Side-chain swaps in a minibinder against threonine-phosphate decarboxylase

The binder covers a surface of threonine-phosphate decarboxylase, from Alicyclobacillaceae, made mainly of an exposed helix, the loop that follows it and a neighboring stretch from later in the chain. Aromatic and aliphatic side chains lie there among charged ones. Every structure here is predicted, and every binding outcome is inferred from those models, with nothing measured.

Target sequence: MQEVMPHGGNIGRYQKEWGWRREDLIDFSANLNPLGPPESVLQAIKQSLSRIQDYPDPYGWEVLYALSDKWRLPTNRFLLGNGAAELIFLVMRLLRPKRIVTVSPAFREYEQAAKLEGAEIIRVPLLAESDFSVQSETLREALSDADLLVLANPNNPTGRCVEQTVLRQLLEHAARNSIWLMVDEAFLDFLPDDHARSVIADVDLYEKLIVIRSMTKFYAIPGIRIGYLAANEAIIAKLRELQIPWSVNTPAQAAAVAALADQTFADSTFQWLLTERPFLTEGMKRLGFHVVPSETNFLLLSKPGLQITELWPQLAAKGIFVRDCRSFAGLNETYFRIAIRSRQENNRLLQALSDVLG

Starting binder, 75 residues: MERVDLTEREKEILEEIAAKLDEINRGIRQAALSLFRHVHRGGPVHNRVFPALYNADQAVYKPHRAIRKLLFRSR

Computed backbone of the complex, before any changes:
Amino acid sequence: MQEVMPHGGNIGRYQKEWGWRREDLIDFSANLNPLGPPESVLQAIKQSLSRIQDYPDPYGWEVLYALSDKWRLPTNRFLLGNGAAELIFLVMRLLRPKRIVTVSPAFREYEQAAKLEGAEIIRVPLLAESDFSVQSETLREALSDADLLVLANPNNPTGRCVEQTVLRQLLEHAARNSIWLMVDEAFLDFLPDDHARSVIADVDLYEKLIVIRSMTKFYAIPGIRIGYLAANEAIIAKLRELQIPWSVNTPAQAAAVAALADQTFADSTFQWLLTERPFLTEGMKRLGFHVVPSETNFLLLSKPGLQITELWPQLAAKGIFVRDCRSFAGLNETYFRIAIRSRQENNRLLQALSDVLG
Amino acid sequence: MERVDLTEREKEILEEIAAKLDEINRGIRQAALSLFRHVHRGGPVHNRVFPALYNADQAVYKPHRAIRKLLFRSR
């Protein structure tokens, strides 16, 4: 286990290398909602199997109308994707930026997608001393020579949102200077005021704004592969021409429609997180960890002197898997990330950490 | 990015109309969703109703977007 995994959630590798049956391990390394998948979504997937011998709707019209109703924008402001990952790579192919600005630490796929199109990467380090807050001034300075700014809001792995005032300053700066802005909102669903915090409504106000959404995390359906993108109609039309036909399968479209309609599941998730995030945060503080303030469903943790190379195998031996953060630029062996899970699972993690550190 | 100096009365009227246009847009989209299970090739929903709803939604949204942009730049 010397190699740092590039992503969390590699169940097959955990089972192969550590010998755990799926039911006997707890995966804190993937930021998935422990309440899901919703029963409504599972039933929609099952029902869609009666249509599997037909090609899927190439546009996903039913999902597009559900998104149109949710976001109060016409259907031609949205594009579905075979997961948000497809959309990130598709955006880079469309824009072919020469130079992009990202923050560090951040999700690795932004840089990988940009490098495939020949881009130079400018990383702006977020400082641990500010709990990795995004600062308008440092980003604006970095943007003087850039074609594209990529932000995640909330950010992976920090769980921090960009302050609304800072986000507005960056939108205006990018617009004034004709810089593309891609905002990845994959974890924003976990905020009850998601609609007010999202910049999807702004895609008609800012011509070079692209917003990425995932349906993977909030609904706990990573195996179905469904995400969406919002942008003005000209951008959507161009992305659609580049997209592989039928990239989004019929079960994924059925899942998306059911997920978008399930308010009971959304309300249950908000109640769970309202309780569990403070509970787990306080438990980690009592164990001596610094907890980066999070607005979403995961926590970035650090402790001076921590060696994740020593901690991780000890937790894995107990069937508990956390995210080693050495693969994130700007983080080191003193950091790891955990999903917030059920009370029972969170207690198991707290007890395991107490035993190992104790 | 051109700013327009609107009077308070002009802002009030435009906000009222934008709200009504938004309400119509939402009704059109909800109608499309409610009829979706009836869409099939060759049927009246596919051939006539959905194209009409799509076109109406776009036509109502154009002035809604224009008013939203005007109000945004007047702040």

The binder's first helix follows the target from Trp61 to Leu73, while its second reaches across target Pro74 toward Asp204 and Tyr206. Each candidate is made from the current lead and compared with it, beginning with this design.

The first candidate combines R26E, F36Y and Q58R. Binder Arg26 forms a salt bridge with target Asp69 and lies against Arg72, binder Phe36 covers target Trp61, Glu62 and Tyr65, and binder Gln58 grazes the target loop. Following these swaps, the target is predicted to be bound far worse than by the current lead. No reliable pose emerges. Repulsion between the new glutamate and target Asp69 is plausible, but the blame cannot be assigned.

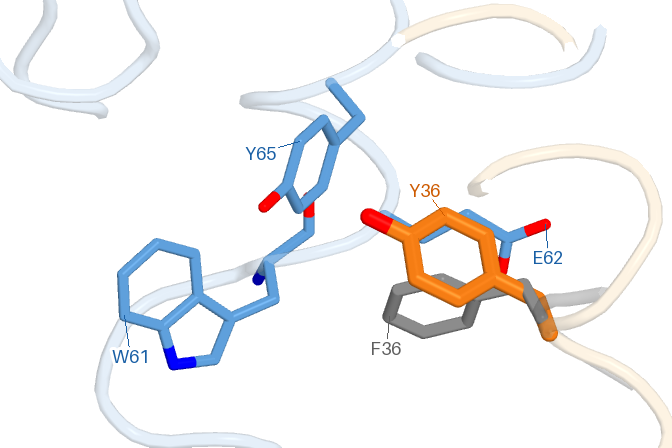
F36Y, laid onto the earlier pose beside target Trp61, Glu62 and Tyr65, with the old side chain gray, the new one orange and target residues blue. Only one of the repeated predictions is pictured each time, with dashes for its possible hydrogen bonds; some don't hold up in repeat predictions, and the text doesn't count them.

The D22N, L33R and Q58R variant is built from the same lead, where binder Asp22 pairs with target Arg72, binder Leu33 rests on target Tyr65 and Ala66, and binder Gln58 skims the loop. It is predicted to be much the weaker binder. Again its placement is uncertain. Removing a salt bridge or forcing charge onto a nonpolar patch could hurt, as could Q58R, which both candidates share.

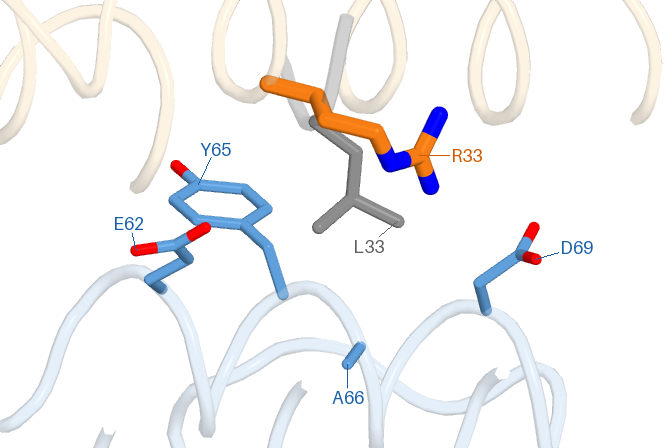
L33R beside target Glu62, Tyr65, Ala66 and Asp69.

Q58N shortens that second-helix glutamine, which only brushes target Pro74, Asn76 and Arg77. When it comes to this swap, predicted binding gets worse. The asparagine no longer reaches target Arg77, and binder Arg29 shifts from target Tyr65 toward Arg72. Reach may matter at position 58.

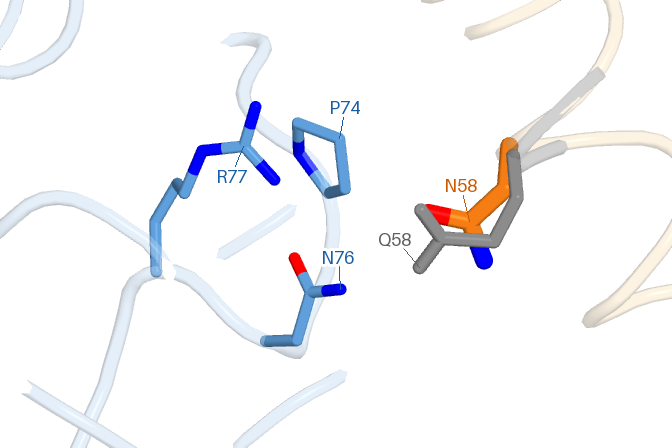
Q58N beside target Pro74, Asn76 and Arg77.

Q30R replaces a first-helix glutamine that hydrogen-bonds to target Asp69. What happens to modeled binding is that it stays about where it was. The arginine lies against the same aspartate and forms a salt bridge, but an exposed ion pair may gain little over a hydrogen bond once the cost of shedding water is paid. The glutamine stays.

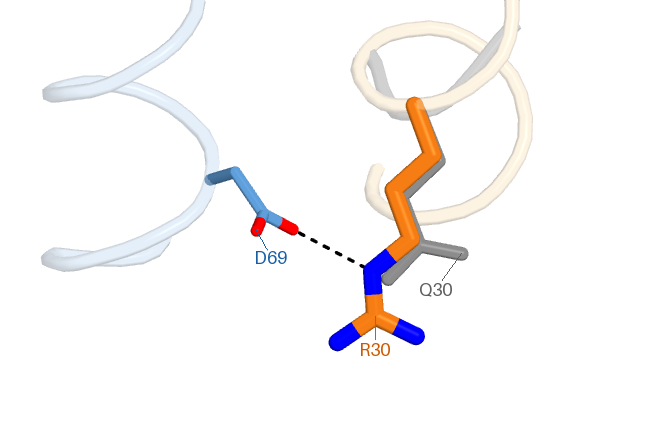
Q30R beside target Asp69.

R65L changes a second-helix arginine that pairs with target Asp204 and Glu233 while sitting near target Arg77. In terms of predicted binding, it makes the binder superior to the current lead. The leucine still rests on target Asp204, and binder Arg41 gains a salt bridge to target Glu62. Relief of repulsion from target Arg77 may outweigh the lost ion pairs. R65L is carried forward.

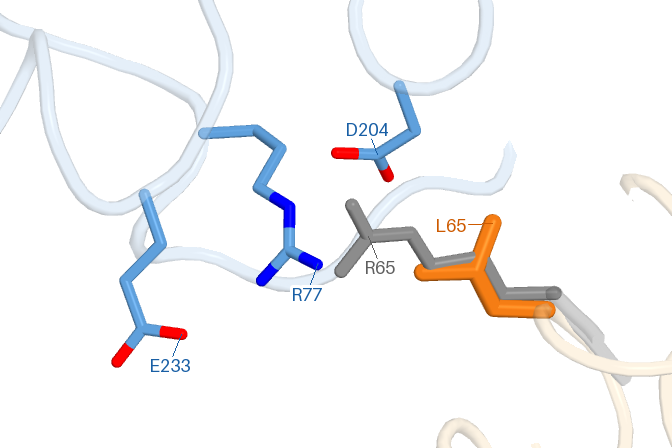
R65L beside target Arg77, Asp204 and Glu233.

What is modeled next is R26H with A32V and Q58M. In the current lead, binder Arg26 leans on target Arg72, binder Ala32 touches target Tyr65, and binder Gln58 hydrogen-bonds to target Asn76. The set appears to leave predicted binding essentially unaffected and is not kept. The histidine hydrogen-bonds to target Asp69, the valine stays on target Tyr65, and the methionine lies against target Pro74 and Asn76. New contacts need not bring a net gain.

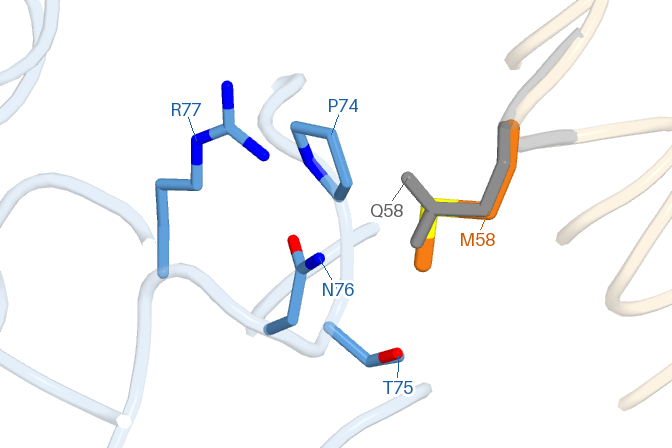
Q58M beside target Pro74, Thr75, Asn76 and Arg77.

R29N shortens a first-helix arginine that stretches over target Tyr65, Ser68 and Leu73 and hydrogen-bonds to the serine. Following this swap, the target is expected to be bound worse than by the current lead. The asparagine hardly reaches the surface, and binder Leu33 loses touch with target Ala66. Arginine probably suits this site because it offers both a long stem for packing and a polar tip.

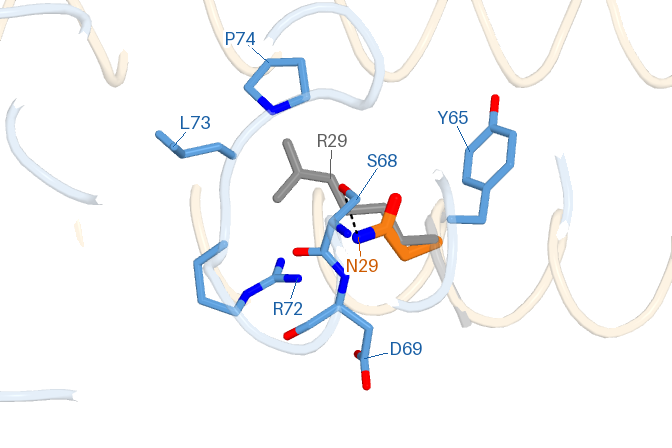
R29N beside target Tyr65, Ser68, Asp69, Arg72 and Leu73.

The R26W, Q30E and F72L variant is built from the current lead, in which these positions meet target Arg72, Asp69 and the Leu205–Tyr206 pair, respectively. Toward the target, it is computed to be the weaker binder. The tryptophan hydrogen-bonds to target Asp69, the glutamate finds no lasting partner, and the leucine keeps target Leu205 but loses Tyr206. Acid facing acid and reduced aromatic packing are both possible causes.

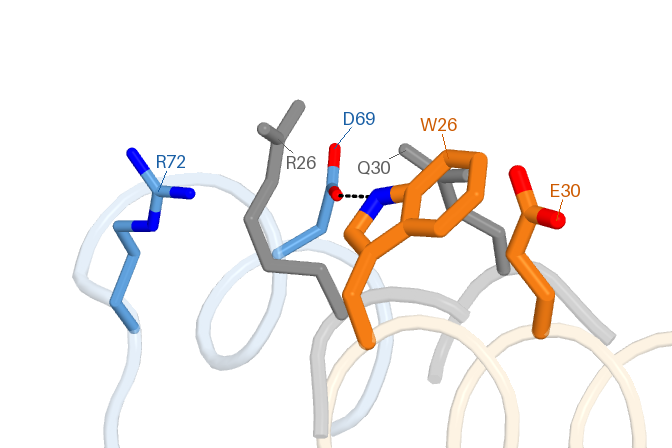
R26W and Q30E beside target Asp69 and Arg72.

Now R26H comes alone, replacing the arginine that lies against target Arg72. When it comes to this swap, predicted binding stays roughly level. The histidine keeps that packing, eases the like-charge encounter and hydrogen-bonds to target Asp69, suggesting that the position accepts different polar partners for the aspartate. The current lead stands.

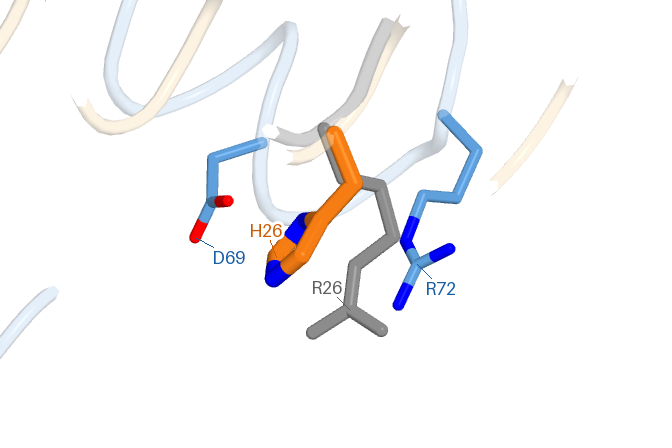
R26H beside target Asp69 and Arg72.

Another candidate joins A32V, R48E and Q58M. Binder Ala32 touches target Tyr65, binder Gln58 hydrogen-bonds to target Asn76, and binder Arg48, in the second helix, has no regular target partner. What happens to predicted binding is that it goes up, and all three swaps are carried forward. The valine meets target Tyr65, the methionine covers target Pro74 and Asn76, and binder Arg75 pairs with target Glu172, while binder Arg41 and Phe50 lose contacts. Since A32V and Q58M bring no gain alongside R26H, R48E may contribute indirectly, but it is never tested alone.

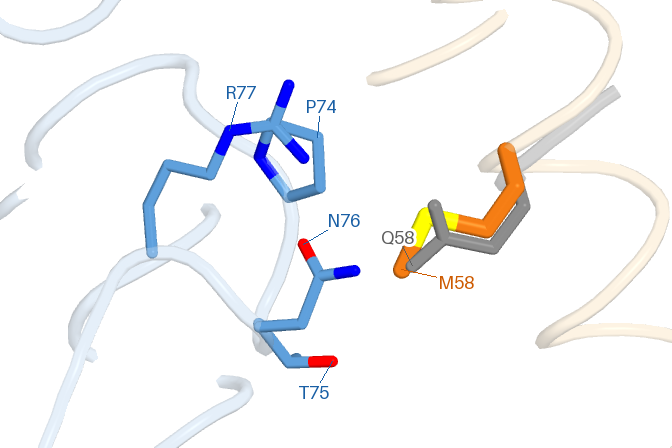
Q58M beside target Pro74, Thr75, Asn76 and Arg77.

P44E alters a proline in the binder's connecting loop that makes no lasting contact with the target. In terms of modeled binding, it makes the binder superior to the current lead, and it is kept. The glutamate has no persistent target partner either, so the contacts do not explain the gain.

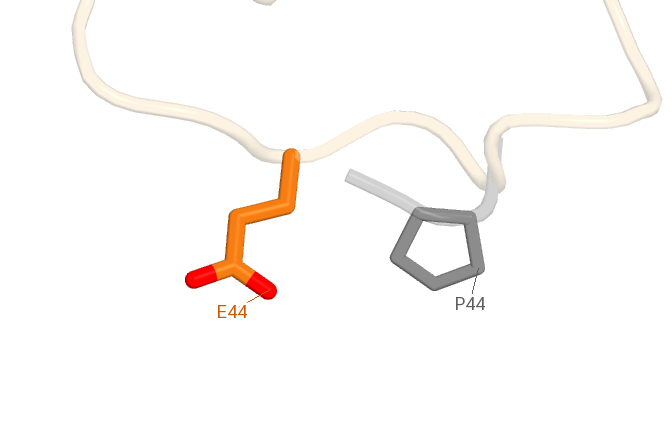
P44E, with the old binder laid onto the new pose and no target residue close enough to draw.

What is modeled in this case is D57N, at a second-helix aspartate that grazes target Ser68 and Pro74. It appears to impair predicted binding. The asparagine brushes only the proline, binder Arg29 comes off target Tyr65, and binder Arg26 leaves target Arg72. Because the swap removes charge with little change in size, the aspartate may help position binder Arg29.

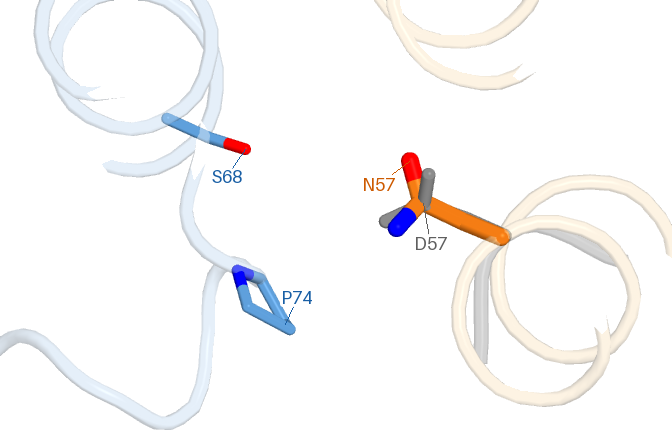
D57N beside target Ser68 and Pro74.

L33S replaces the first-helix leucine now seated on target Tyr65, Ala66 and Asp69. Following it, the target is predicted to be bound worse than by the current lead. The serine only skims the tyrosine and alanine, and is probably too small and polar to cover this patch.

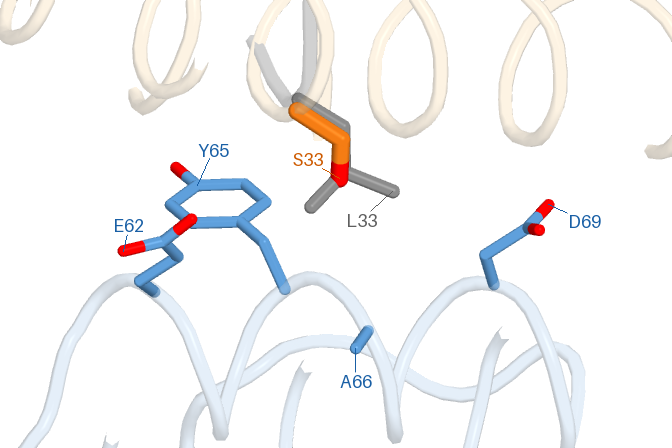
L33S beside target Glu62, Tyr65, Ala66 and Asp69.

The D57F variant is built from the current lead, returning to the binder aspartate near target Ser68 and Pro74. It is predicted to be by far the weaker binder. The ring settles on target Leu73 and Pro74, but binder Arg29 loses its packing on target Tyr65 and its hydrogen bond to Ser68, instead pairing with target Asp69 close to the positive Arg72. Both swaps at position 57 thus disturb the same binder arginine, a likely common cause.

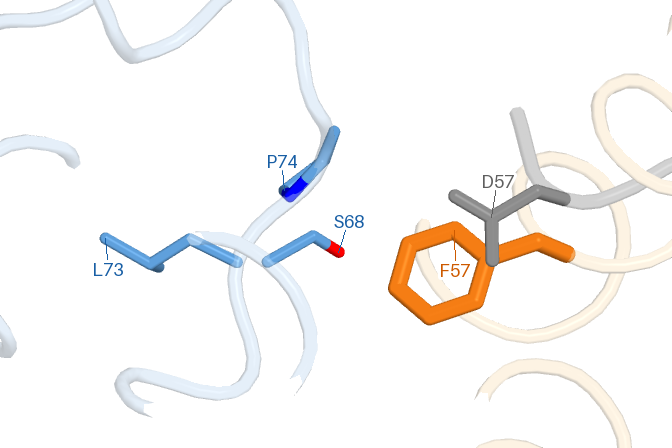
D57F beside target Ser68, Leu73 and Pro74.

R29W, F36Y and H40Q all fall in the first helix. Binder Arg29 spans target Tyr65, Ser68, Asp69 and Leu73, binder Phe36 covers target Trp61 and Glu62, and binder His40 rests on and hydrogen-bonds to that glutamate. When it comes to this set, predicted binding gets much worse. Most contacts survive, but the tryptophan lacks the hydrogen bond to target Ser68, the glutamine loses packing on target Glu62, and binder Arg75 parts from target Glu172. No single swap is isolated as the cause.

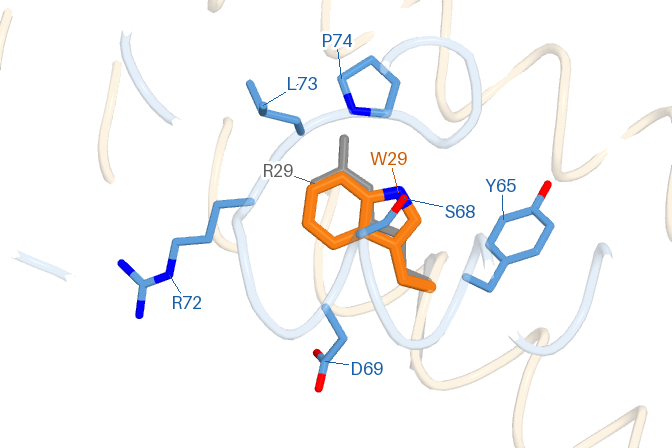
R29W beside target Tyr65, Ser68, Asp69, Arg72 and Leu73.

V4I enlarges a valine near the binder's amino terminus, away from the interface. What happens to computed binding is that it stays put. The isoleucine also lies clear of the target, which presumably explains the result, and the valine is retained.

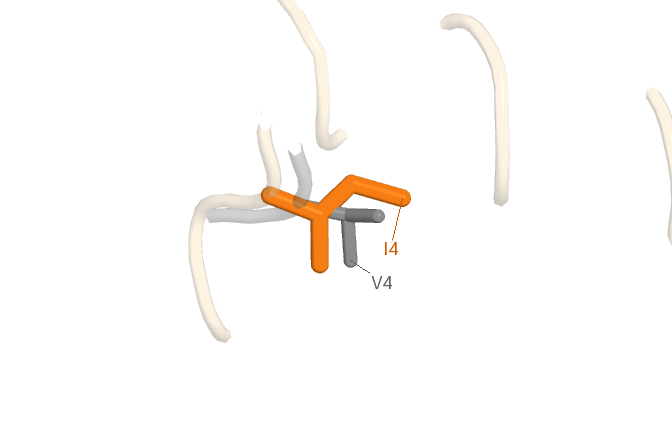
V4I, with no target residue close enough to draw.

R26K replaces the arginine that pairs with target Asp69 and leans on target Arg72. In terms of predicted binding, it leaves the binder on par with the current lead and is not adopted. The lysine reproduces those contacts, as its similar length and charge would suggest, although binder Arg75 loses its salt bridge to target Glu172.

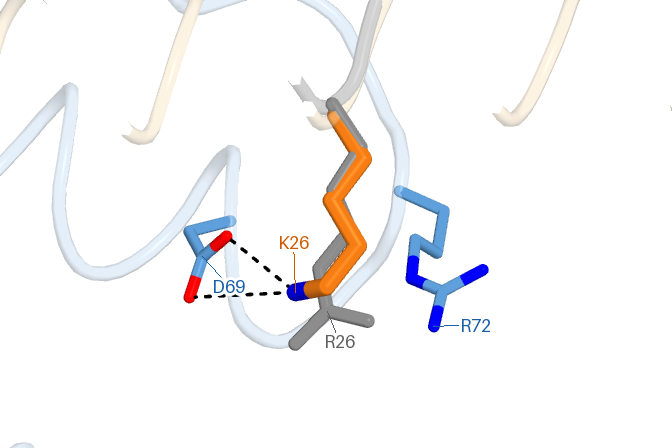
R26K beside target Asp69 and Arg72.

The best design overall carries A32V, P44E, R48E, Q58M and R65L, and is predicted to bind far better than the start, with a confidently modeled interface.

Final sequence: MERVDLTEREKEILEEIAAKLDEINRGIRQAVLSLFRHVHRGGEVHNEVFPALYNADMAVYKPHLAIRKLLFRSR

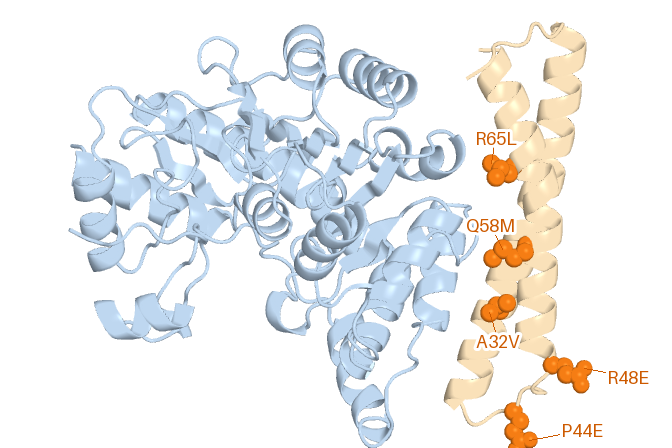
The final complex, with the target pale blue, the binder pale orange and side chains that differ from the start as orange spheres.

Along the target's exposed helix, the predictions favor a binder with Arg29 reaching across target Tyr65 to Ser68 and a sizable nonpolar residue, leucine here, at position 33. Binder Asp57 seems to support that arginine despite scarcely meeting the target. Facing target Asp69, hydrogen-bond donors or positive charges fit: arginine, lysine or histidine at binder position 26, and glutamine or arginine at 30. The favored design also keeps its Asp22, Phe36, His40 and Phe72 against the target, though none is tested alone.

On the binder's second helix, the predictions prefer leucine to arginine at position 65, near target Arg77. They also favor binder Val32, Glu48 and Met58 as a group, and Glu44 for reasons the interface does not reveal. They argue against shortening binder residues 29, 33 or 58, and against exchanging Asp57 for a neutral amide or a bulky ring, even when that ring adds contacts of its own.